The target is a MoaD/ThiS family protein from a Thermoprotei archaeon, part of a family of small, ubiquitin-like sulfur carriers.

The target sequence is: MKVNVYFYGVLKKFAGYSHIEVEVEENTSIKKLVRAVIKKINKADFAERFYDRNRDFVKPDIVVLINDKDINLLEGEKTIIKEGNKIVFIPSIHGG

The site centres on strands bearing Tyr8, Val63, Leu65, Ile90 and Pro91. Around them lie Gly9, the helical residues Val10, Lys12 and Leu73, the acidic loop residues Asp61, Asp68 and Asp70, and the tail running from Ser92 to His94. The binder, an 89-residue minibinder, meets this surface with its first and fourth helices and the loop leading into the fourth.

The starting binder sequence is: SKNLEASVRRLFKQVAGSQATEAGFQRFRAQFAKEWKKGKKKGEKDAATRETIRQLIKAQYGISDEDDDILDLLIEIGVRLVNEEAAAQ

Here is the predicted structure of the unmutated complex.
């Protein structure tokens, strides 16, 4: 299935895009999508800003929205994404 | 609504960082509502009032042009919250 991923703020610079389309398996969690995003972008400086190796998820300062809802209002990193979902990553402006 | 306020609070933290204290958030909300109401009283177009609010936030928190998209999202949801609260009166 294909999902649309949007980067805000400085993440656009590190990713090289404001928006990408990512192909993932059915019943993929947002946690698994984050791994797929890192692989698709394939840039060390992006991964360094975006990904927390100890959490195996985004940096703590990055807000994740699925269809305009914060994942903290859903099932957090275990939230299952669906085809056509809008995924948004928003960093703290003042850094991580 | 509760979800709308939570979203504004989360986005405010992204903009204000360590300045996103509870007192800071309440001052932000009060100032935002004041500017929105002022624009309404003057008969301003919504876009003009949003631009005024954008410039005030950029000056107060040192926001660069690269982060305008985050700021626009905060303003969009902030306007929805103020309008919702006004409608409940």
């Amino acid at each position: 299935m294909k999902v649309n991923v949007y980067f805000y703020g400085v993440l656009k610079k590190f990713a090289g895009y404001s928006h990408i389309e990512v192909e993932v398996e059915e019943n993929t969690s947002i946690k698994k999508l984050v791994r797929a995003v890192i692989k698709k972008i394939n840039k060390a400086d992006f991964a360094e800003r975006f990904y927390d190796r100890n959490r195996d998820f985004v940096k703590p300062d990055i807000v994740v929205l699925i269809n305009d809802k914060d994942i903290n209002l859903l099932e957090g990193e275990k939230t299952i994404i669906k085809e056509g979902n809008k995924i948004v990553f928003i960093p703290s402006i003042h850094g991580g | 609504s509760k979800n709308l306020e939570a979203s504004v609070r989360r986005l405010f933290k992204q903009v204000a960082g360590s300045q996103a204290t509870e007192a800071g958030f309440q001052r932000f909300r009060a100032q935002f509502a004041k500017e929105w109401k002022k624009g309404k009283k003057k008969g301003e177009k919504d876009a003009a009032t949003r631009e005024t609010i954008r410039q005030l936030i950029k000056a107060q928190y040192g926001i660069s042009d690269e982060d305008d998209d985050i700021l626009d999202l905060l303003i969009e949801i902030g306007v929805r919250l103020v309008n919702e609260e006004a409608a409940a009166q």

All structures and binding effects described here are inferred by computation, not observed in experiments. Each design is built on the current lead, initially the starting binder, and compared with it. Edits always refer to binder residues.

The first design combines Gln14Phe and Lys45Ser, and predicted binding is greatly reduced. In the starting binder, Gln14 on helix 1 hydrogen-bonds to the backbone of target Asp61, Ile90 and Pro91, whereas Lys45 sits in a loop with no lasting target contact. The edited binder has no reliable pose. A phenylalanine ring cannot replace the amide's hydrogen bonds, making it the likelier cause, although this pair does not isolate it.

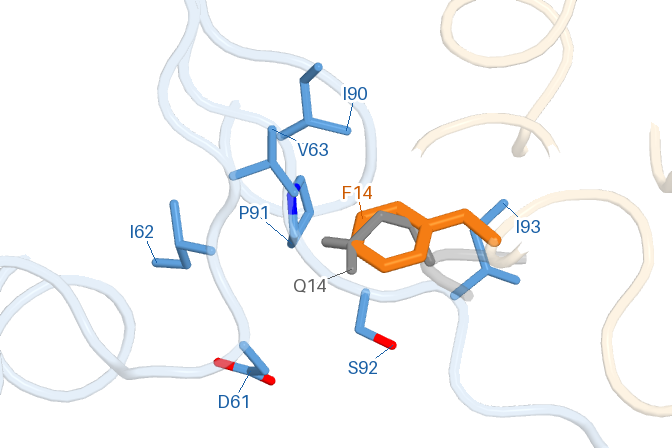
Gln14Phe near target Asp61, Val63, Ile90 and Pro91, with the old side chain gray, the new one orange and target residues blue. The close-ups each come from a single predicted structure, whose polar contacts are dashed; only those that persist from model to model count as bonds in the text.

With Arg10Ile, also on helix 1, the modelled interaction gets stronger. Arginine formed a salt bridge with target Asp70; isoleucine instead rests against target Val63, and binder Gln14 gains packing on target Ile90. Covering a nonpolar strand residue may be worth more here than an ion pair that competes with water. This design becomes the current lead.

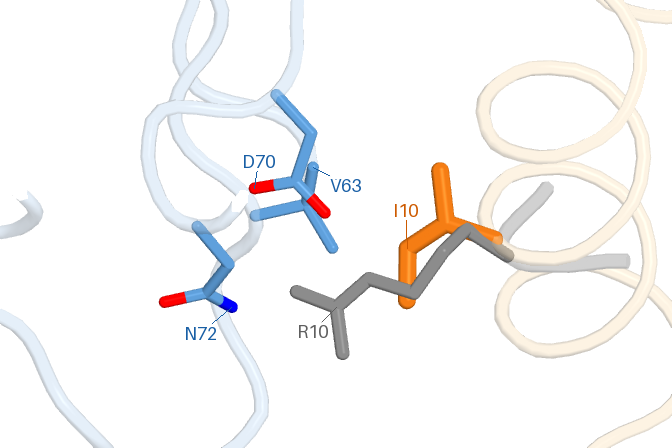
Arg10Ile beside target Val63, Asp70 and Asn72.

Ile10Leu together with Glu66His is predicted to be deleterious. Leucine still meets target Val63 and also reaches Asp70, while histidine in the loop touches target Val10 as glutamate did. Binder Gln14, however, loses its packing on target Ile90. Isoleucine's branching may fit better, but either edit could be responsible.

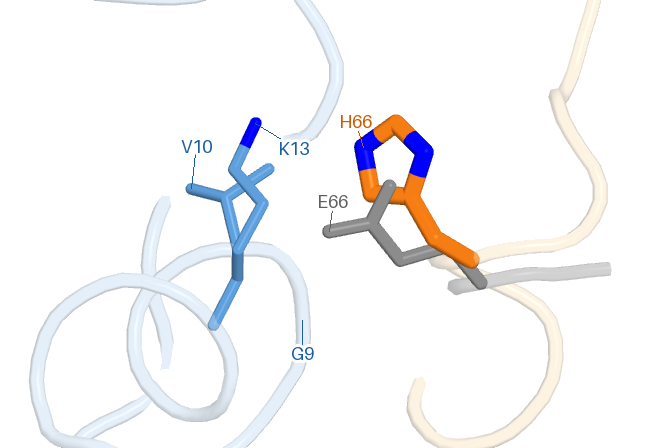
Glu66His with target Gly9, Val10 and Lys13.

Next come Ala6Met and Asp67Trp, and the modelled interface deteriorates. On helix 1, methionine leans on target Leu73, which alanine only grazed. In the loop, tryptophan extends aspartate's contact with target Ile93 to Gly9 and Val10. Meanwhile, binder Gln14 loses its packing on target Ile90, and binder Ile70 loses target Pro91. The added bulk may be shifting the binder away from the strand.

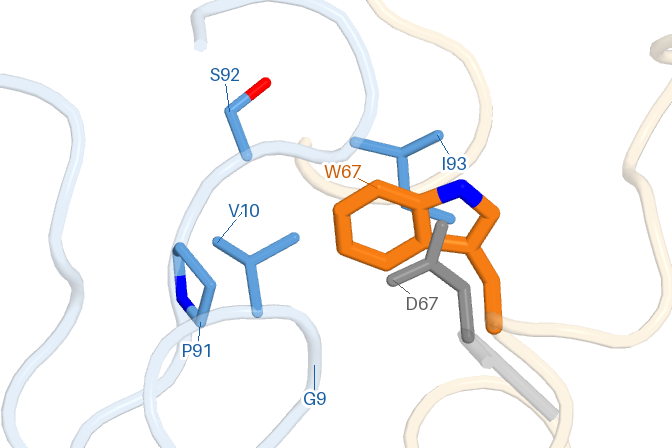
Asp67Trp among target Gly9, Val10 and Ile93.

For Glu66Val with Ile70Val, the predicted effect is negative. Valine at 66 gives up target Val10 and only brushes Gly9. On helix 4, the shorter valine at 70 keeps target Tyr8, Ile90 and Ile93 but no longer reaches Gly9 or Pro91, and binder Gln14 again loses its packing on Ile90. Both smaller side chains plausibly leave the interface underfilled.

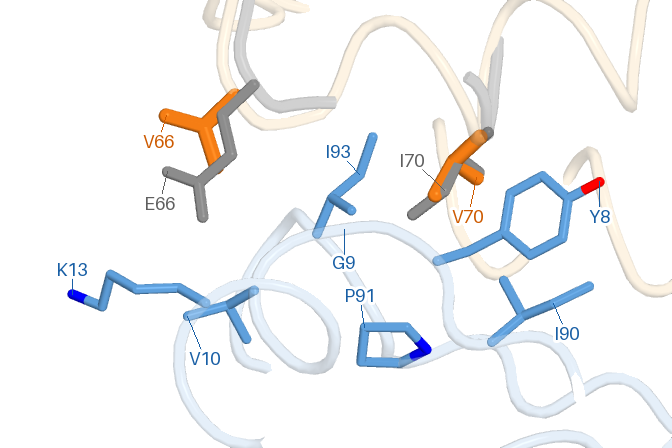
Ile70Val and Glu66Val near target Tyr8, Gly9, Val10, Ile90 and Pro91.

Pairing Gln14His with Glu66Trp makes the modelled interaction much weaker. Gln14 had been bonding to the backbone of target Asp61 and Ile90, and Glu66 lay against target Val10; now no dependable pose emerges. Histidine can form hydrogen bonds, but its rigid ring may not reach the same partners. The large tryptophan could also contribute.

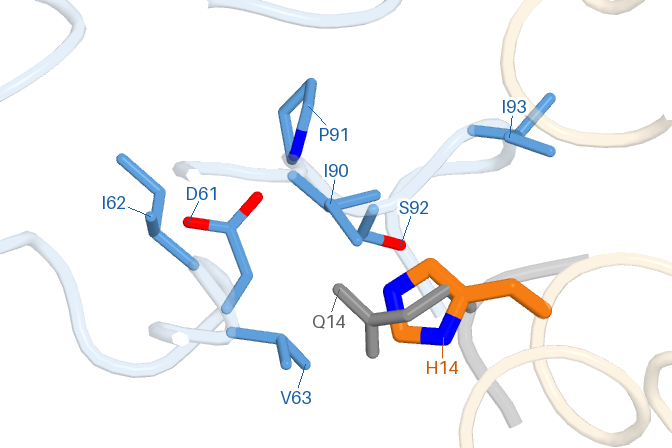
Gln14His beside target Asp61, Val63, Ile90 and Ser92.

Ser7Leu and Asp67Tyr follow, and predicted binding is improved. Serine on helix 1 scarcely reached target Asp68, whereas leucine packs against both that residue and Leu65. Tyrosine covers target Gly9, Val10 and Ile93, as tryptophan did earlier, but without the losses elsewhere. Both edits plausibly bury more nonpolar surface, though their shares cannot be separated. Both pass into the current lead.

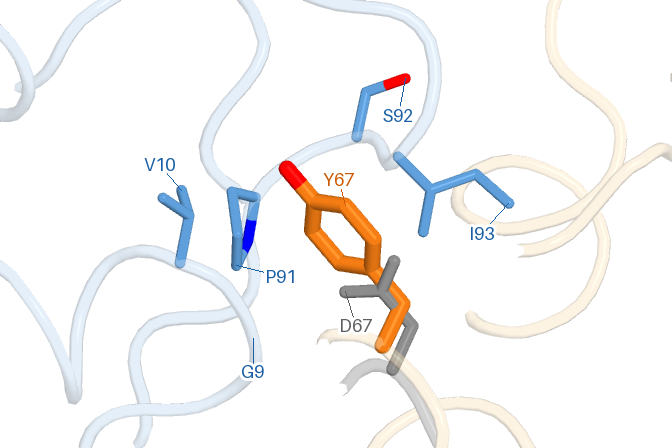
Asp67Tyr against target Gly9, Val10 and Ile93.

Gln14Phe and Lys45Ser are now applied to this lead, with a strongly negative predicted effect. This time there is a pose to inspect. Phenylalanine packs on target Val63, Ile90, Pro91 and Ser92, and its backbone bonds to His94, but glutamine's hydrogen bonds to Asp61 and Ile90 vanish, as does the backbone pairing with Ile93. Ser45 stays off the target. Binder Ile63 and Ile70 also lose some packing, and new polar links from binder Asn3 and Arg80 to target Asp68 apparently do not compensate.

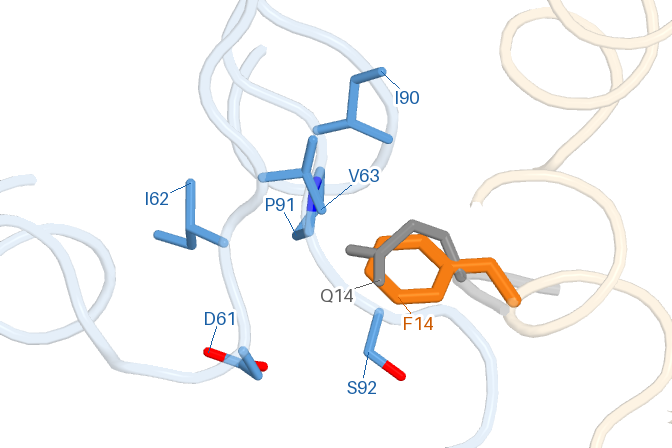
Gln14Phe with target Asp61, Val63, Ile90, Pro91 and Ser92.

Gln14Phe alone is predicted to be highly deleterious. The ring takes up the same packing and the same hydrogen bonds disappear. Binder Ile63 loses target Ile93, although binder Asn3 and Leu11 pick up contacts. This edit is therefore sufficient for the decline. A likely reason is that a hydrocarbon ring leaves the target's polar backbone groups without partners.

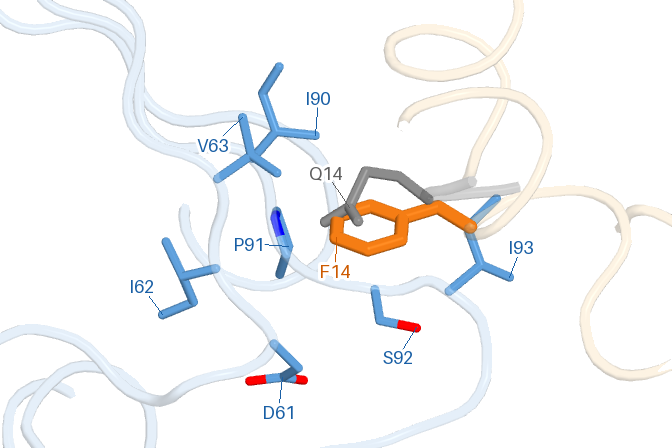
Gln14Phe near target Asp61, Val63 and the stretch from Ile90 to Ile93.

With Lys37Arg on helix 2 and Leu56Ala on helix 3, predicted binding is essentially unchanged. Neither position holds a contact with the target before or after, which fits the outcome. Binder Asp69 adds packing on target Lys12 to no evident benefit, and the current lead stays.

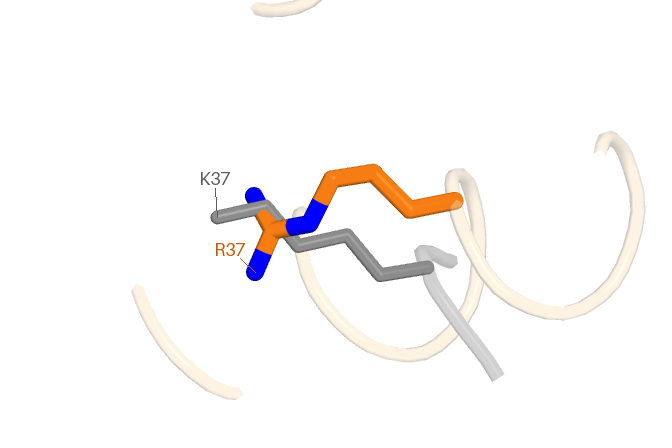
Lys37Arg, with no target residue near enough to draw.

Under Lys2Arg plus Gln14Phe, the modelled interface deteriorates sharply. Position 2, at the start of helix 1, makes no sustained contact as either residue. Phenylalanine again sacrifices glutamine's hydrogen bonds, while binder Tyr67 loses target Gly9 and binder Ile70 loses target Pro91. A salt bridge from binder Arg80 to target Asp68 does not appear to make up for this.

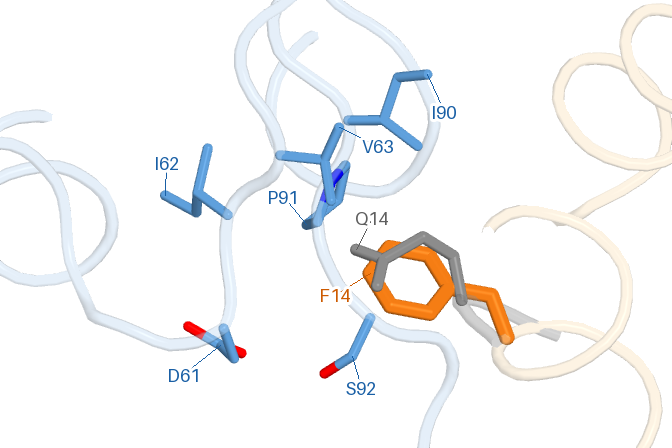
Gln14Phe alongside target Asp61, Val63, Ile90 and Pro91.

The next design carries Asn3His and Asp69Tyr, and its modelled interaction is far weaker. Asn3 on helix 1 only skimmed target Lys69. Binder Asp69 on helix 4 did much more, packing on target Tyr8, hydrogen-bonding to the Gly9 backbone and forming a salt bridge with Lys12. No reliable pose remains, probably because a bulky, uncharged tyrosine cannot reproduce that arrangement.

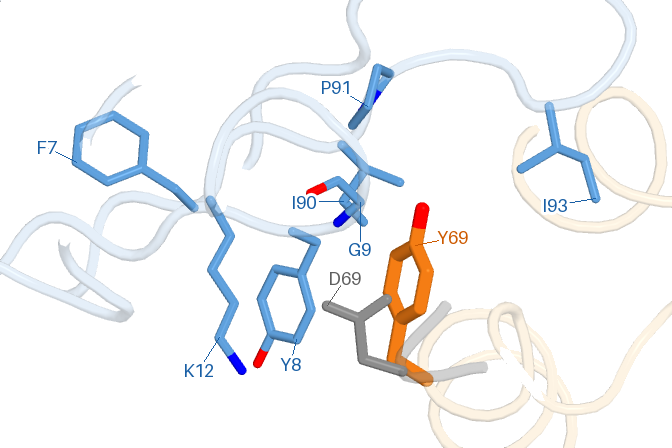
Asp69Tyr near target Tyr8, Gly9 and Lys12.

Asp69Ala by itself greatly reduces predicted binding. The binder again finds no trustworthy pose. Alanine is too small for crowding to be a likely explanation, so the common thread with tyrosine seems to be loss of the carboxylate, which serves both the target's Gly9 backbone and its Lys12 charge.

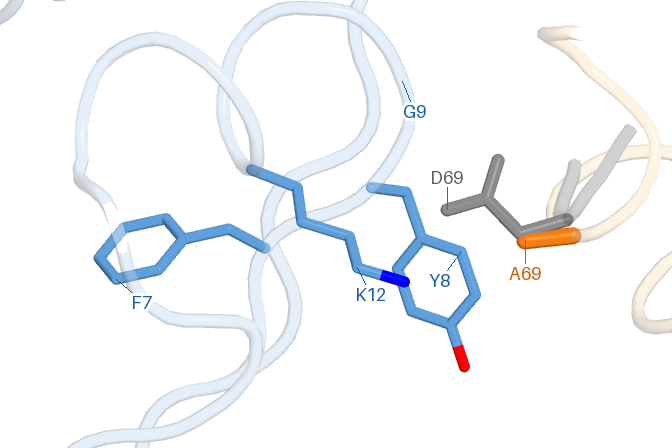
Asp69Ala beside target Phe7, Tyr8, Gly9 and Lys12.

Combining Leu7Arg and Tyr67Phe has a negative predicted effect. Arginine gains a salt bridge with target Asp68 but abandons Leu65, while phenylalanine keeps tyrosine's contacts with target Gly9, Val10 and Ile93. As at position 10, nonpolar packing may outweigh an ion pair, though a role for the missing hydroxyl cannot be excluded.

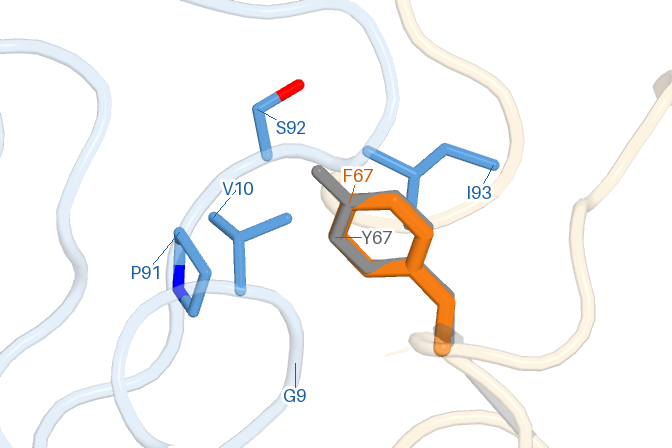
Tyr67Phe with target Gly9, Val10 and Ile93.

Ala6Gly is predicted to be neutral. Alanine's faint touch on target Leu73 disappears with its methyl group, suggesting that this contact contributes little. The edit is not kept.

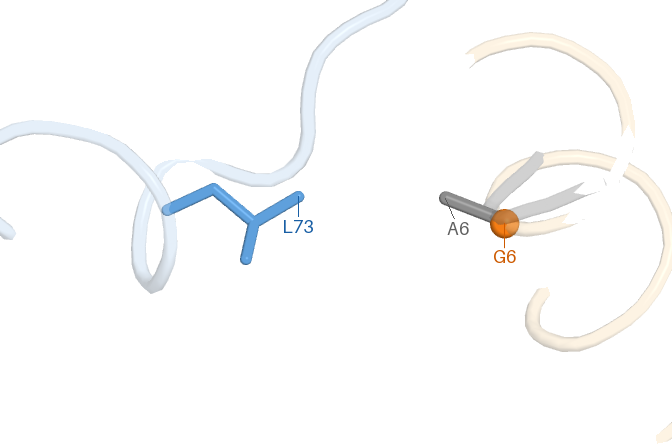
Ala6Gly next to target Leu73.

With Ala33Val and Ile63Val, the modelled interface improves. Position 33 on helix 2 stays clear of the target, and the binder's loop residue 63 rests on target Ile93 as either isoleucine or valine. The contacts do not explain the gain. Both edits join the current lead.

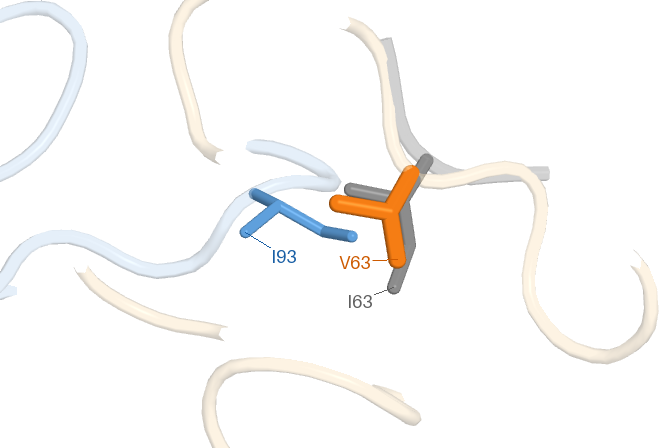
Binder Ile63Val next to target Ile93.

Lys2Arg on its own leaves predicted binding about the same. One positive side chain replaces another, and neither settles against the target. The current lead keeps its lysine.

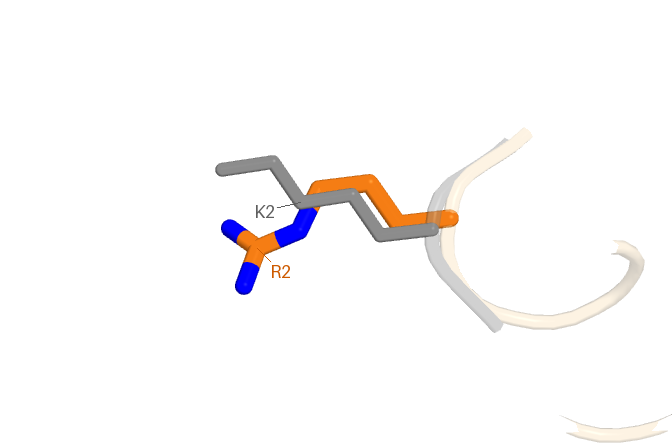
Lys2Arg, with no target residue close enough to show.

When Lys2Arg and Gln14Phe are made together on this lead, the modelled interaction gets much weaker. Arg2 remains out of contact. Phenylalanine touches target Val63, Pro91 and Ser92 but lacks glutamine's hydrogen bonds and its packing on Ile90. Binder Glu66 and Ile70 lose target Val10 and Pro91, respectively, while binder Asn3 and Arg80 gain contacts. Since Lys2Arg alone is predicted to be neutral, the evidence points to position 14.

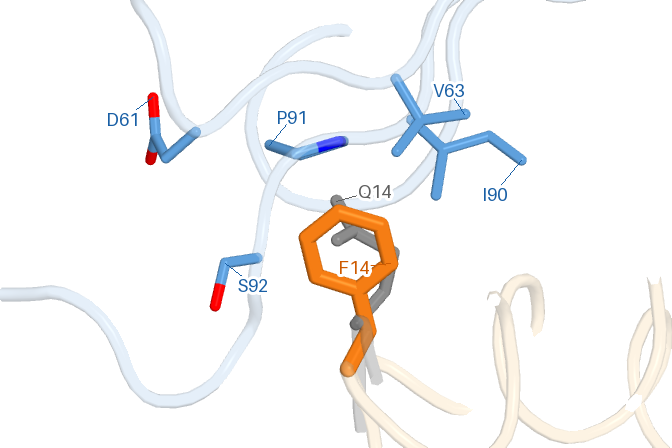
Gln14Phe among target Asp61, Val63, Ile90, Pro91 and Ser92.

The best design overall carries Ser7Leu, Arg10Ile, Ala33Val, Ile63Val and Asp67Tyr. Its predicted binding is greatly improved over the start, and its interface is modelled with confidence.

Its sequence is: SKNLEALVRILFKQVAGSQATEAGFQRFRAQFVKEWKKGKKKGEKDAATRETIRQLIKAQYGVSDEYDDILDLLIEIGVRLVNEEAAAQ

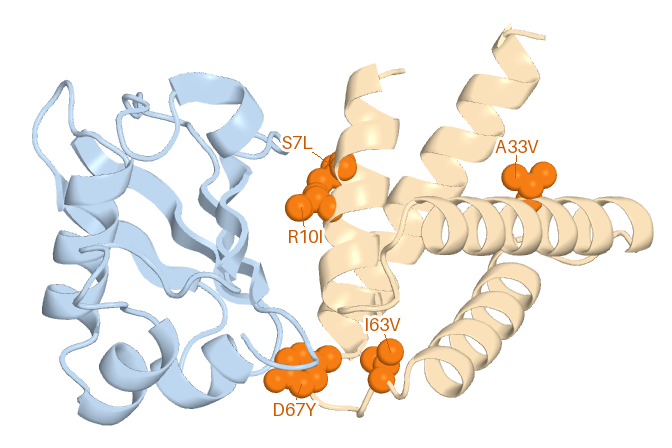
The whole final complex, with the target pale blue, the binder pale orange and side chains that differ from the start as orange spheres.

Against this target, the predictions favor precise polar anchors surrounded by well-fitted nonpolar packing. The anchors are binder Gln14, whose amide reaches the backbone of target Asp61 and Ile90, and binder Asp69, whose carboxylate meets target Gly9 and Lys12. Every design replacing either has much weaker predicted binding.

Around them, the predictions favor aliphatic side chains on helix 1, with Leu7 on target Leu65 and Ile10 on target Val63. On helix 4, binder Ile70 fills the space by target Tyr8, Gly9, Ile90 and Pro91, and binder Leu73 lies on Tyr8. In the loop, the favored set is binder Val63 on target Ile93, Glu66 on target Val10, and the aromatic Tyr67 across target Gly9, Val10 and Ile93, though these preferences rest on paired edits.

The predictions argue against rings at position 14, removing the carboxylate at 69, and trading helix 1 packing for salt bridges to the target's acidic loop. More tentatively, they disfavor shortening Ile70 or adding bulk that disturbs contact with target Ile90 and Pro91.